Researcher: The target is Helix-turn-helix DNA binding domain protein. Its sequence is: MMIDPQTRSLTDAGFNLADKIDEWLDGHAGLHAPSTIARGVKANTVEVWQVLQWLEREVMVDADGNGRLRKYGARMSHCYAR
The binder is an antibody Fv, with H: for the heavy chain and L: for the light, each numbered sequentially. The starting sequences are: VH: EVKLLESGPGLVQPSQTLSLTCTVSGFSLTQRVVSWVRQPPGKGLEWIAAIWGNGSTDYNSALKSRLSINRDTSKSQVFLKMNSLQTEDTAIYFCTRNGIVGPFPYWGPGTMVTVSS VL: DIQMTQSPPSLSASLGDKVTITCQASQDIYNRLAWYQQKPGKAPRQLIRYASRLMLGTPSRFSGSGSGRDFSFSISNVASEDIASYYCLQYYSLATFGAGTKLEIK
Structures and binding outcomes alike come from computer prediction, not laboratory measurement. What happens with arginine in place of H:Ile100 and isoleucine in place of L:Arg32?

Modeller: H:Ile100, in CDR-H3, packs on target Asp22, Leu55, Met60 and Val61, and its backbone hydrogen-bonds to Asp22. L:Arg32, in CDR-L1, has a salt bridge with target Glu58 and hydrogen bonds to the backbone of Glu58 and Arg82. The variant is predicted to bind far worse, so the start remains the incumbent. H:Arg100 gains a salt bridge with Asp22 but loses Leu55 and Val61, while L:Ile32 only grazes Arg82. Probably a charged chain suits this greasy patch poorly and isoleucine cannot pair with Glu58, but the two effects are not separated.

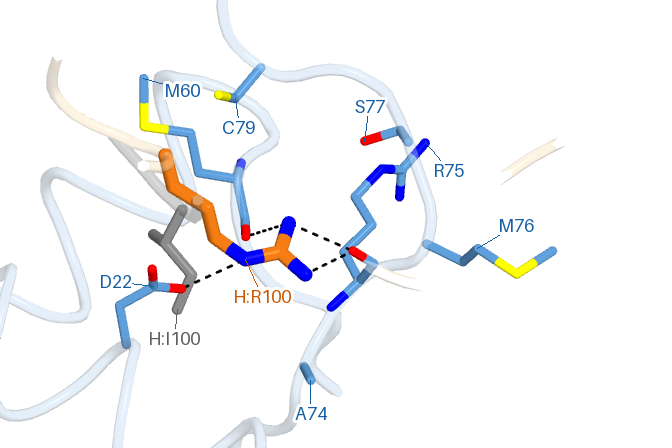
Arginine in place of H:Ile100, near target Asp22 and Met60; the old side chain is gray, the new one orange and the target's residues blue. The close-ups each come from a single predicted structure, whose polar contacts are dashed; the text goes by what most predictions agree on, which may be fewer bonds.

Researcher: And lysine in place of H:Arg32, with phenylalanine in place of L:Leu94?

Modeller: H:Arg32, in CDR-H1, forms salt bridges with target Asp22 and Asp26 and a side-chain hydrogen bond to the backbone of Asp22. L:Leu94, in CDR-L3, has no steady target contact. This variant ranks lower, and the incumbent stays. H:Lys32 keeps only the salt bridge with Asp22, L:Phe94 still touches nothing, and the modelled binder shifts. Lysine is positive too, but it appears to replace only part of what arginine does here.

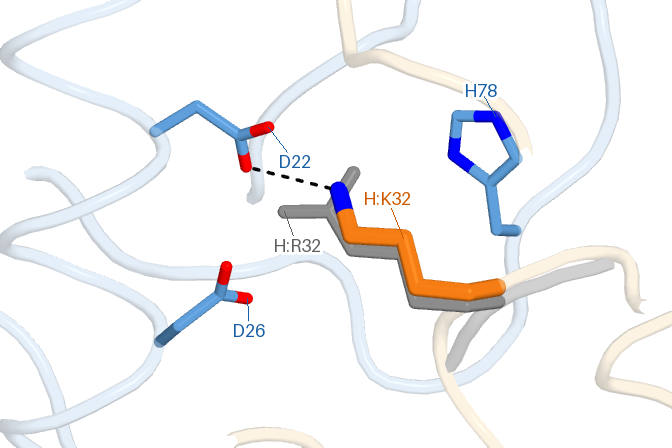
Lysine in place of H:Arg32, with target Asp22, Asp26 and His78, the old binder laid onto the new pose.

Researcher: Next, aspartate in place of H:Pro103, alone.

Modeller: H:Pro103 is in CDR-H3 but has no steady contact with the target. Even so, the mutation is predicted to be harmful, and the incumbent is unchanged. H:Asp103 makes no contact either. Nearby, H:Ile100 picks up target Ala18, while H:Gly53 loses its backbone pairing with Met76. These contacts do not clearly explain the result.

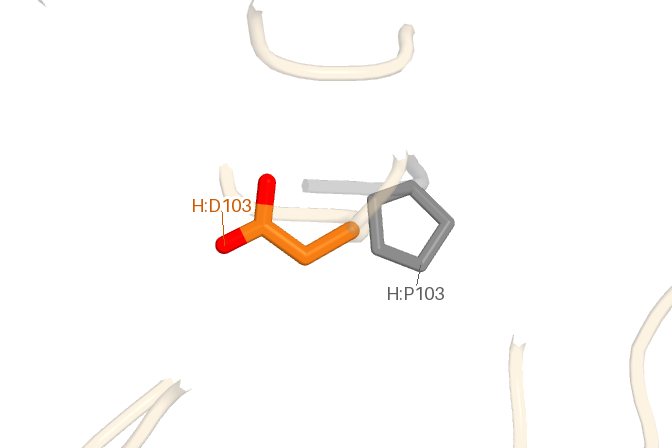
Aspartate in place of H:Pro103, with no target residue close enough to be drawn.

Researcher: What about phenylalanine in place of L:Arg32 and histidine in place of L:Arg49?

Modeller: L:Arg32 holds target Glu58 as described, and L:Arg49, a framework residue, forms a salt bridge with target Asp19. Predicted binding is weaker with the pair, so neither is kept. L:Phe32 brushes Glu58, Met60 and Arg82, and L:His49 brushes Phe15. Both salt bridges are gone, which plausibly accounts for the drop, though the shares are unknown.

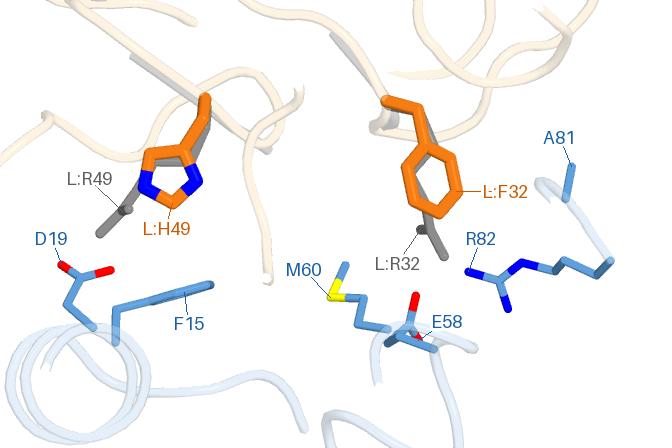
Phenylalanine in place of L:Arg32 and histidine in place of L:Arg49, near target Glu58 and Asp19.

Researcher: Then asparagine in place of H:Val101, together with leucine in place of L:Arg53?

Modeller: H:Val101, in CDR-H3, packs on target Phe15 and Met60. L:Arg53, in CDR-L2, has a salt bridge with Asp12, a hydrogen bond to the backbone of Leu10, and packing on Phe15. This variant is predicted to bind far worse; the incumbent holds. H:Asn101 hydrogen-bonds to Asp19 but no longer packs on Phe15 or Met60, and L:Leu53 keeps only Phe15. Likely the pair gives up greasy packing on one chain and charge pairing on the other.

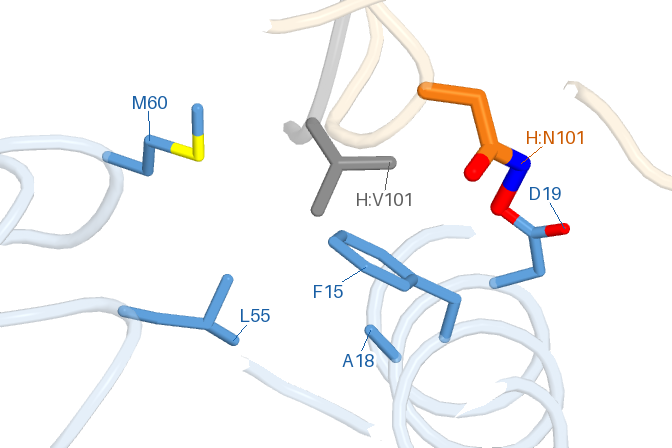
Asparagine in place of H:Val101, near target Phe15, Asp19 and Met60.

Researcher: How does serine in place of H:Gly99 fare?

Modeller: H:Gly99, in CDR-H3, only skims target Asp22. The mutation is predicted to be helpful, and this variant becomes the incumbent. H:Ser99 itself skims Asp22 and Met60. The larger changes are next door: H:Ile100 now also packs on Ile21 and Leu25, and H:Val101 on Ala18, although L:Tyr50 loses Glu58 and Met60. The gain may come from better packing by those neighbours rather than from the serine's own contacts.

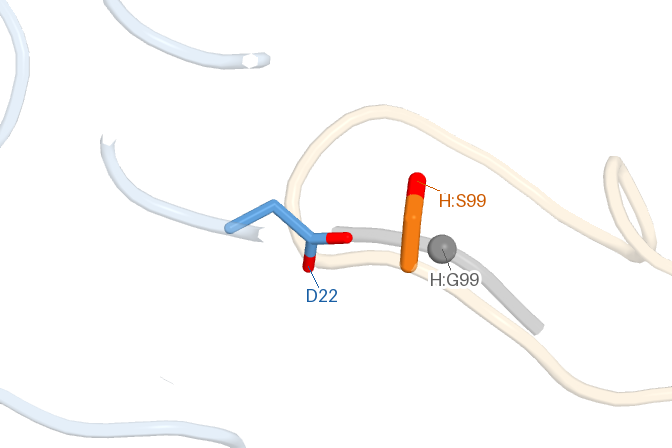
Serine in place of H:Gly99, near target Asp22.

Researcher: On that background, tyrosine in place of H:Gly26 and tyrosine in place of L:Arg49?

Modeller: H:Gly26, in CDR-H1, lightly touches target Asp26; L:Arg49 packs on Phe15 and has its salt bridge with Asp19. The variant ranks far lower and is dropped. H:Tyr26 still touches Asp26 only lightly, while L:Tyr49 keeps Phe15 but not the salt bridge. H:Ile100 also loses Ile21 and Leu25. Losing the positive charge beside Asp19 is a likely factor, but H:Tyr26 may share the blame.

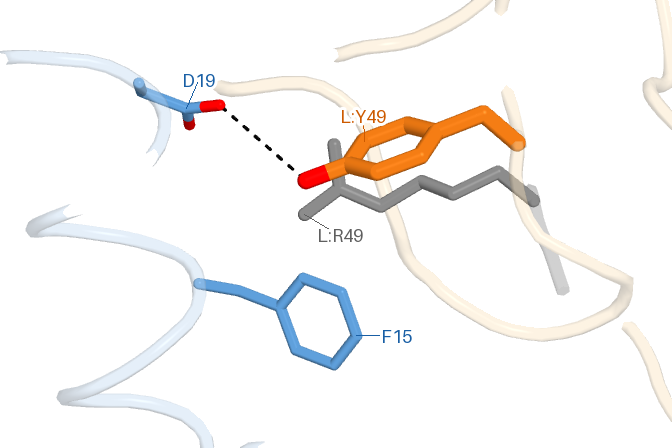
Tyrosine in place of L:Arg49, near target Phe15 and Asp19.

Researcher: Now aspartate in place of H:Asn54 and histidine in place of L:Arg53.

Modeller: H:Asn54, in CDR-H2, packs on target Met76, and L:Arg53 holds Asp12, Phe15 and the backbone of Leu10. Predicted binding is stronger, and both mutations are carried forward. H:Asp54 pairs backbone to backbone with Met76 and packs on Met76 and Ser77. L:His53 hydrogen-bonds to Asp12 and still packs on Phe15, without the Leu10 bond. Histidine, polar and aromatic, seems able to serve both neighbours, but neither mutation can be credited alone.

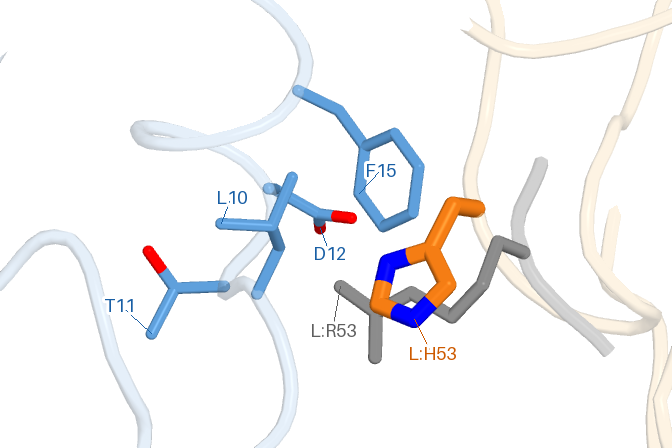
Histidine in place of L:Arg53, near target Asp12 and Phe15.

Researcher: Does histidine in place of L:Tyr50, with phenylalanine in place of L:Leu94, change anything?

Modeller: L:Tyr50, in CDR-L2, packs on target Phe15 and Trp54; L:Leu94 glances off Tyr80. The pair is predicted to be harmless, neither gain nor loss, so the incumbent stays. L:His50 packs on the same two residues, and L:Phe94 has no steady contact. An aromatic ring at L:50 may be what matters most.

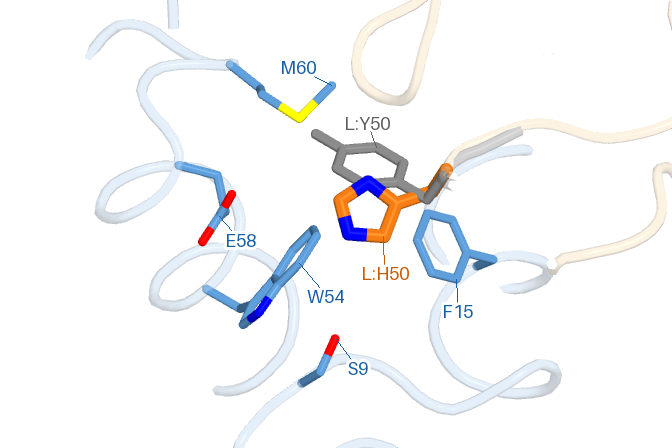
Histidine in place of L:Tyr50, near target Phe15 and Trp54.

Researcher: And histidine in place of H:Arg97 plus methionine in place of L:Ser93?

Modeller: H:Arg97, in CDR-H3, forms salt bridges with target Asp22 and Asp26, whereas L:Ser93 touches nothing steadily. This one is predicted to bind far worse, and the incumbent remains. H:His97 has no steady contact, nor does L:Met93. New contacts from H:Asn98 and H:Ser99 to Tyr80 do not make up for it. The lost charge pairing is the likeliest reason.

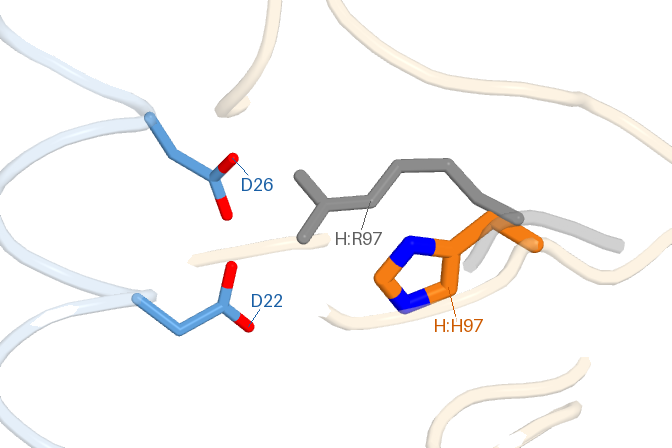
Histidine in place of H:Arg97, near target Asp22 and Asp26.

Researcher: Tyrosine in place of H:Val101, with leucine in place of L:Tyr92?

Modeller: H:Val101 packs on target Phe15, and L:Tyr92, in CDR-L3, grazes Tyr80. The variant ranks level with the incumbent, which is kept. H:Tyr101 packs on Phe15, Ala18 and Asp19 and hydrogen-bonds to Asp19; L:Leu92 grazes Tyr80 and Ala81. Meanwhile H:Ile100 loses Ile21 and Leu25, so gains and losses may simply cancel.

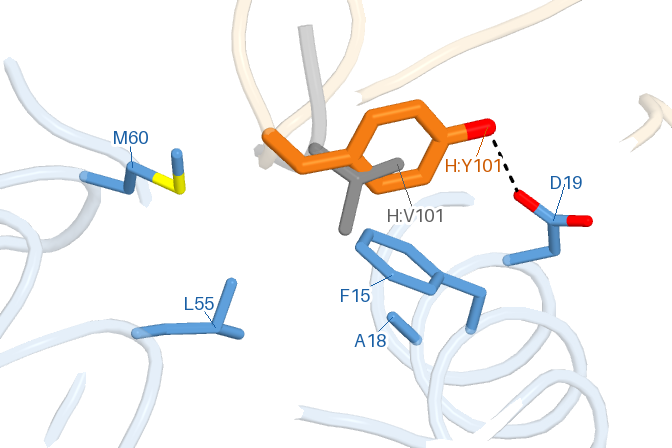
Tyrosine in place of H:Val101, near target Phe15, Ala18 and Asp19.

Researcher: What if valine takes the place of H:Asp54 and methionine that of L:His53?

Modeller: H:Asp54 has its backbone pairing with target Met76 and packs on Met76 and Ser77; L:His53 hydrogen-bonds to Asp12 and packs on Phe15. Together the mutations are predicted to be harmful, and the incumbent keeps its place. H:Val54 packs only on Met76, L:Met53 only on Phe15. Greasy side chains keep some packing but cannot replace the polar contact with Asp12.

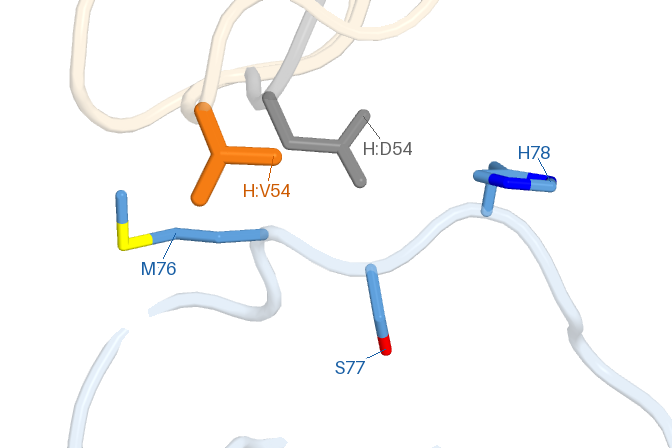
Valine in place of H:Asp54, near target Met76 and Ser77.

Researcher: Consider aspartate in place of H:Arg32, on its own.

Modeller: H:Arg32 bridges target Asp22 and Asp26, hydrogen-bonds to the backbone of Asp22 and packs on Ala74. Predicted binding is far weaker, so the mutation is discarded. H:Asp32 puts a negative charge close to two others, and repulsion probably adds to the lost salt bridges.

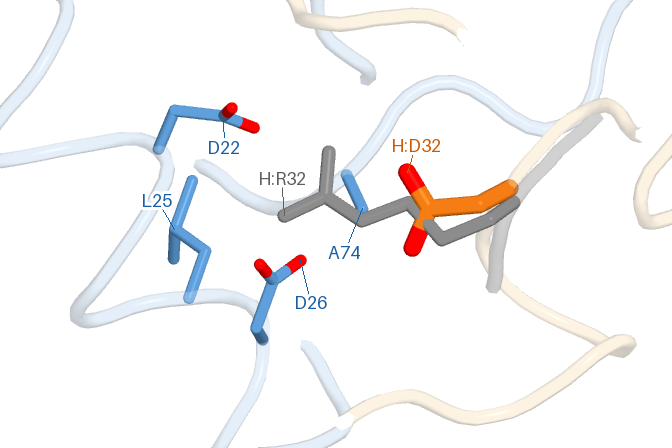
Aspartate in place of H:Arg32, near target Asp22 and Asp26.

Researcher: And tyrosine in place of H:Arg32 alongside phenylalanine in place of H:Trp52?

Modeller: H:Arg32 has the contacts just given, and H:Trp52, in CDR-H2, packs on target Ser77, His78 and Tyr80. The variant ranks far lower; the incumbent stands. H:Tyr32 still hydrogen-bonds to Asp22 and Asp26, and H:Phe52 packs on His78 alone. Hydrogen bonds without a positive charge seem a poor substitute beside two aspartates, though the smaller H:Phe52 could contribute.

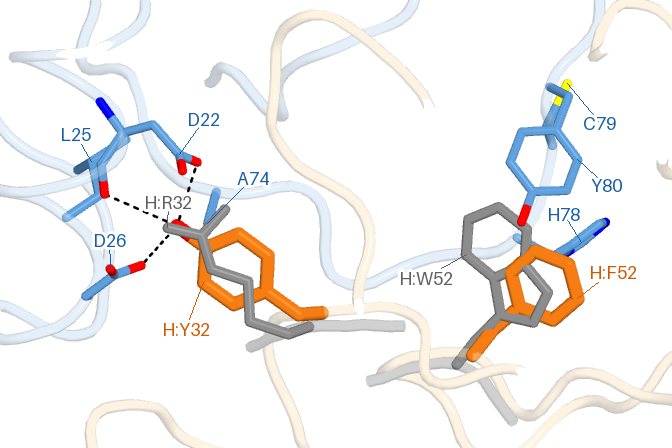
Tyrosine in place of H:Arg32 and phenylalanine in place of H:Trp52, near target Asp22, Asp26 and His78.

Researcher: Lysine in place of H:Tyr106?

Modeller: H:Tyr106, in CDR-H3, brushes target Asp22 and Glu23. The mutation is predicted to be harmless, with no real change, and the incumbent is retained. H:Lys106 makes no steady contact, despite the acidic neighbours. Little was held here, so little seems to be lost.

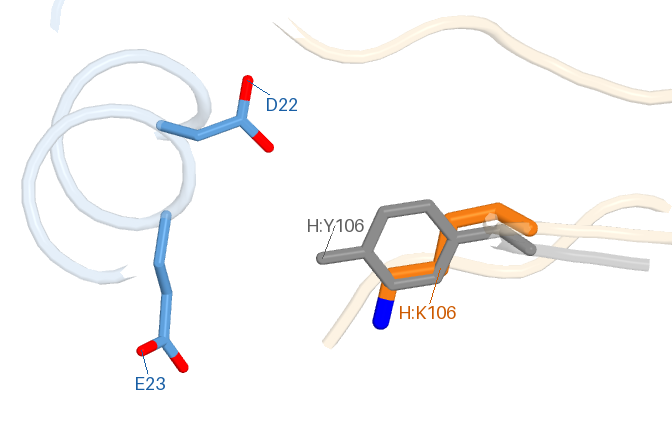
Lysine in place of H:Tyr106, near target Asp22 and Glu23.

Researcher: Phenylalanine in place of H:Trp52 again, this time with serine in place of H:Gly102?

Modeller: H:Trp52 packs on target Ser77, His78 and Tyr80, and H:Gly102, in CDR-H3, skims Met60. This variant ranks higher and becomes the incumbent with both mutations. H:Phe52 keeps only His78, and H:Ser102 touches nothing steadily. Elsewhere L:Arg49 gains a hydrogen bond to Asn16, L:Tyr50 one to Glu58, and L:His53 packing on Thr11, while H:Ile100 loses Ile21 and Leu25. Those light-chain gains may help, but the direct contacts do not explain the improvement.

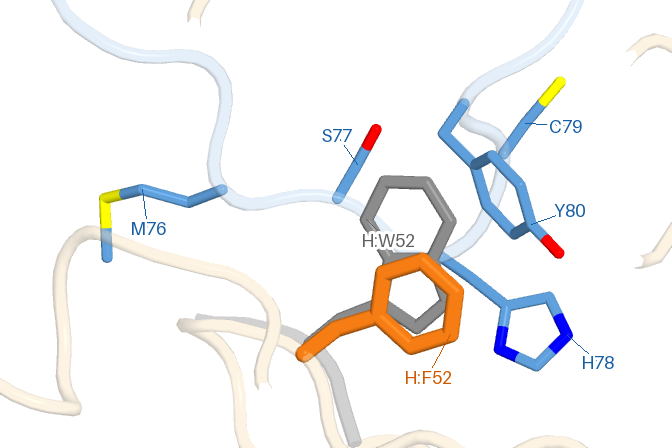
Phenylalanine in place of H:Trp52, near target Ser77, His78 and Tyr80.

Researcher: Glutamine in place of L:Asn31 and glycine in place of L:Ser93?

Modeller: Neither old residue, in CDR-L1 and CDR-L3 respectively, has a steady target contact. Predicted binding is essentially unchanged, and the incumbent stays. The new residues touch nothing either, which fits the flat result.

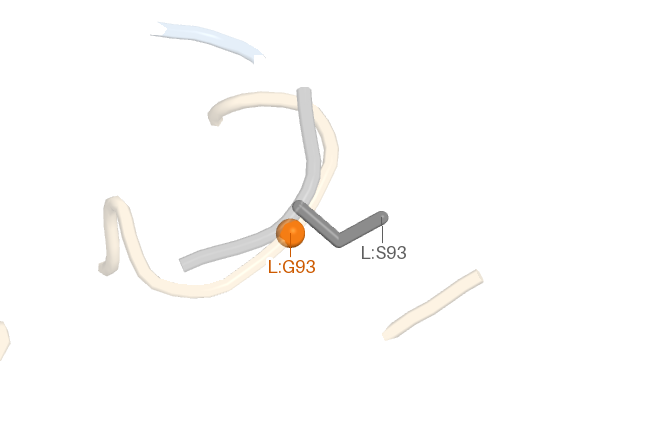
Glycine in place of L:Ser93, with no target residue close enough to be drawn.

Researcher: Arginine in place of L:Leu54, with leucine in place of L:Ala95?

Modeller: L:Leu54, in CDR-L2, grazes target Asp12 and Asn16; L:Ala95, in CDR-L3, touches nothing. The pair is predicted to bind worse and is not kept. L:Arg54 still only grazes the same residues, and L:Leu95 packs on Tyr80. L:Arg32 and L:Tyr50 each lose a hydrogen bond to Glu58, a possible cause.

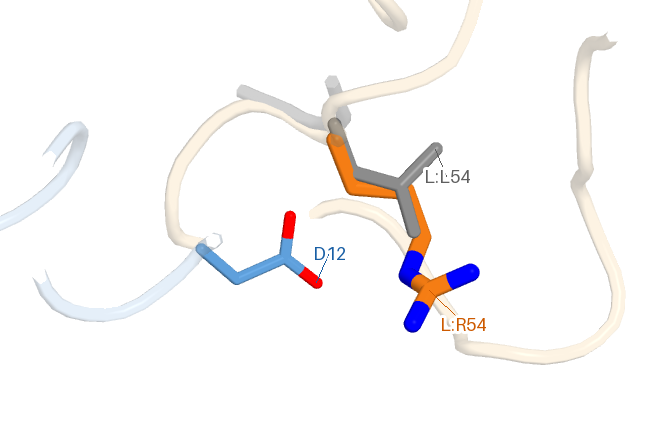
Arginine in place of L:Leu54, near target Asp12.

Researcher: Which design finishes as the best?

Modeller: The one with serine at H:99 and H:102, aspartate at H:54, phenylalanine at H:52 and histidine at L:53. It is predicted to bind far better than the start. Its sequences are: VH: EVKLLESGPGLVQPSQTLSLTCTVSGFSLTQRVVSWVRQPPGKGLEWIAAIFGDGSTDYNSALKSRLSINRDTSKSQVFLKMNSLQTEDTAIYFCTRNSIVSPFPYWGPGTMVTVSS VL: DIQMTQSPPSLSASLGDKVTITCQASQDIYNRLAWYQQKPGKAPRQLIRYASHLMLGTPSRFSGSGSGRDFSFSISNVASEDIASYYCLQYYSLATFGAGTKLEIK

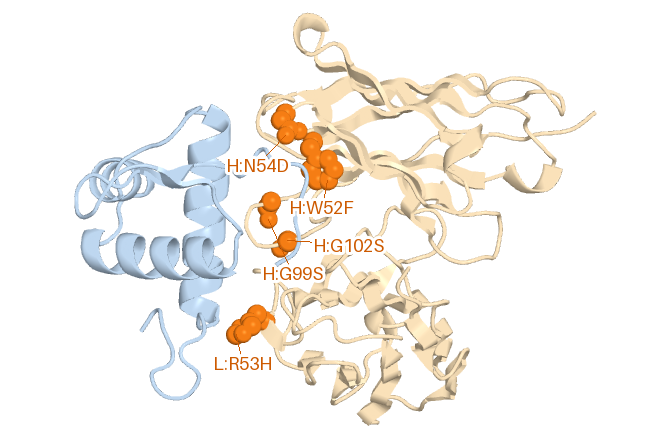
The whole final complex, target pale blue and binder pale orange, with side chains that differ from the start as orange spheres.

Researcher: So what does this target want from a binder?

Modeller: The predictions favor positive charge against its acidic helices. Arginine at H:32 faces Asp22 and Asp26, and lysine, tyrosine and aspartate there all rank lower, aspartate even when tested alone. Arginine at H:97 serves the same pair, while L:Arg49 faces Asp19 and L:Arg32 faces Glu58; every replacement tried at these three ranks lower, though always alongside another mutation.

Between the charges, the target wants greasy or aromatic side chains: isoleucine at H:100, valine or tyrosine at H:101 against Phe15, and tyrosine or histidine at L:50 against Phe15 and Trp54. Histidine at L:53, touching Asp12 and Phe15, and aspartate at H:54, beside Met76, look favorable as a pair. Phenylalanine at H:52 is favored only together with H:Ser102.

Avoid negative charge near Asp22 and Asp26, and avoid trading the arginines for neutral side chains. Nor is a residue without contacts always free to change: H:Pro103 touches nothing, yet aspartate there is predicted to be harmful.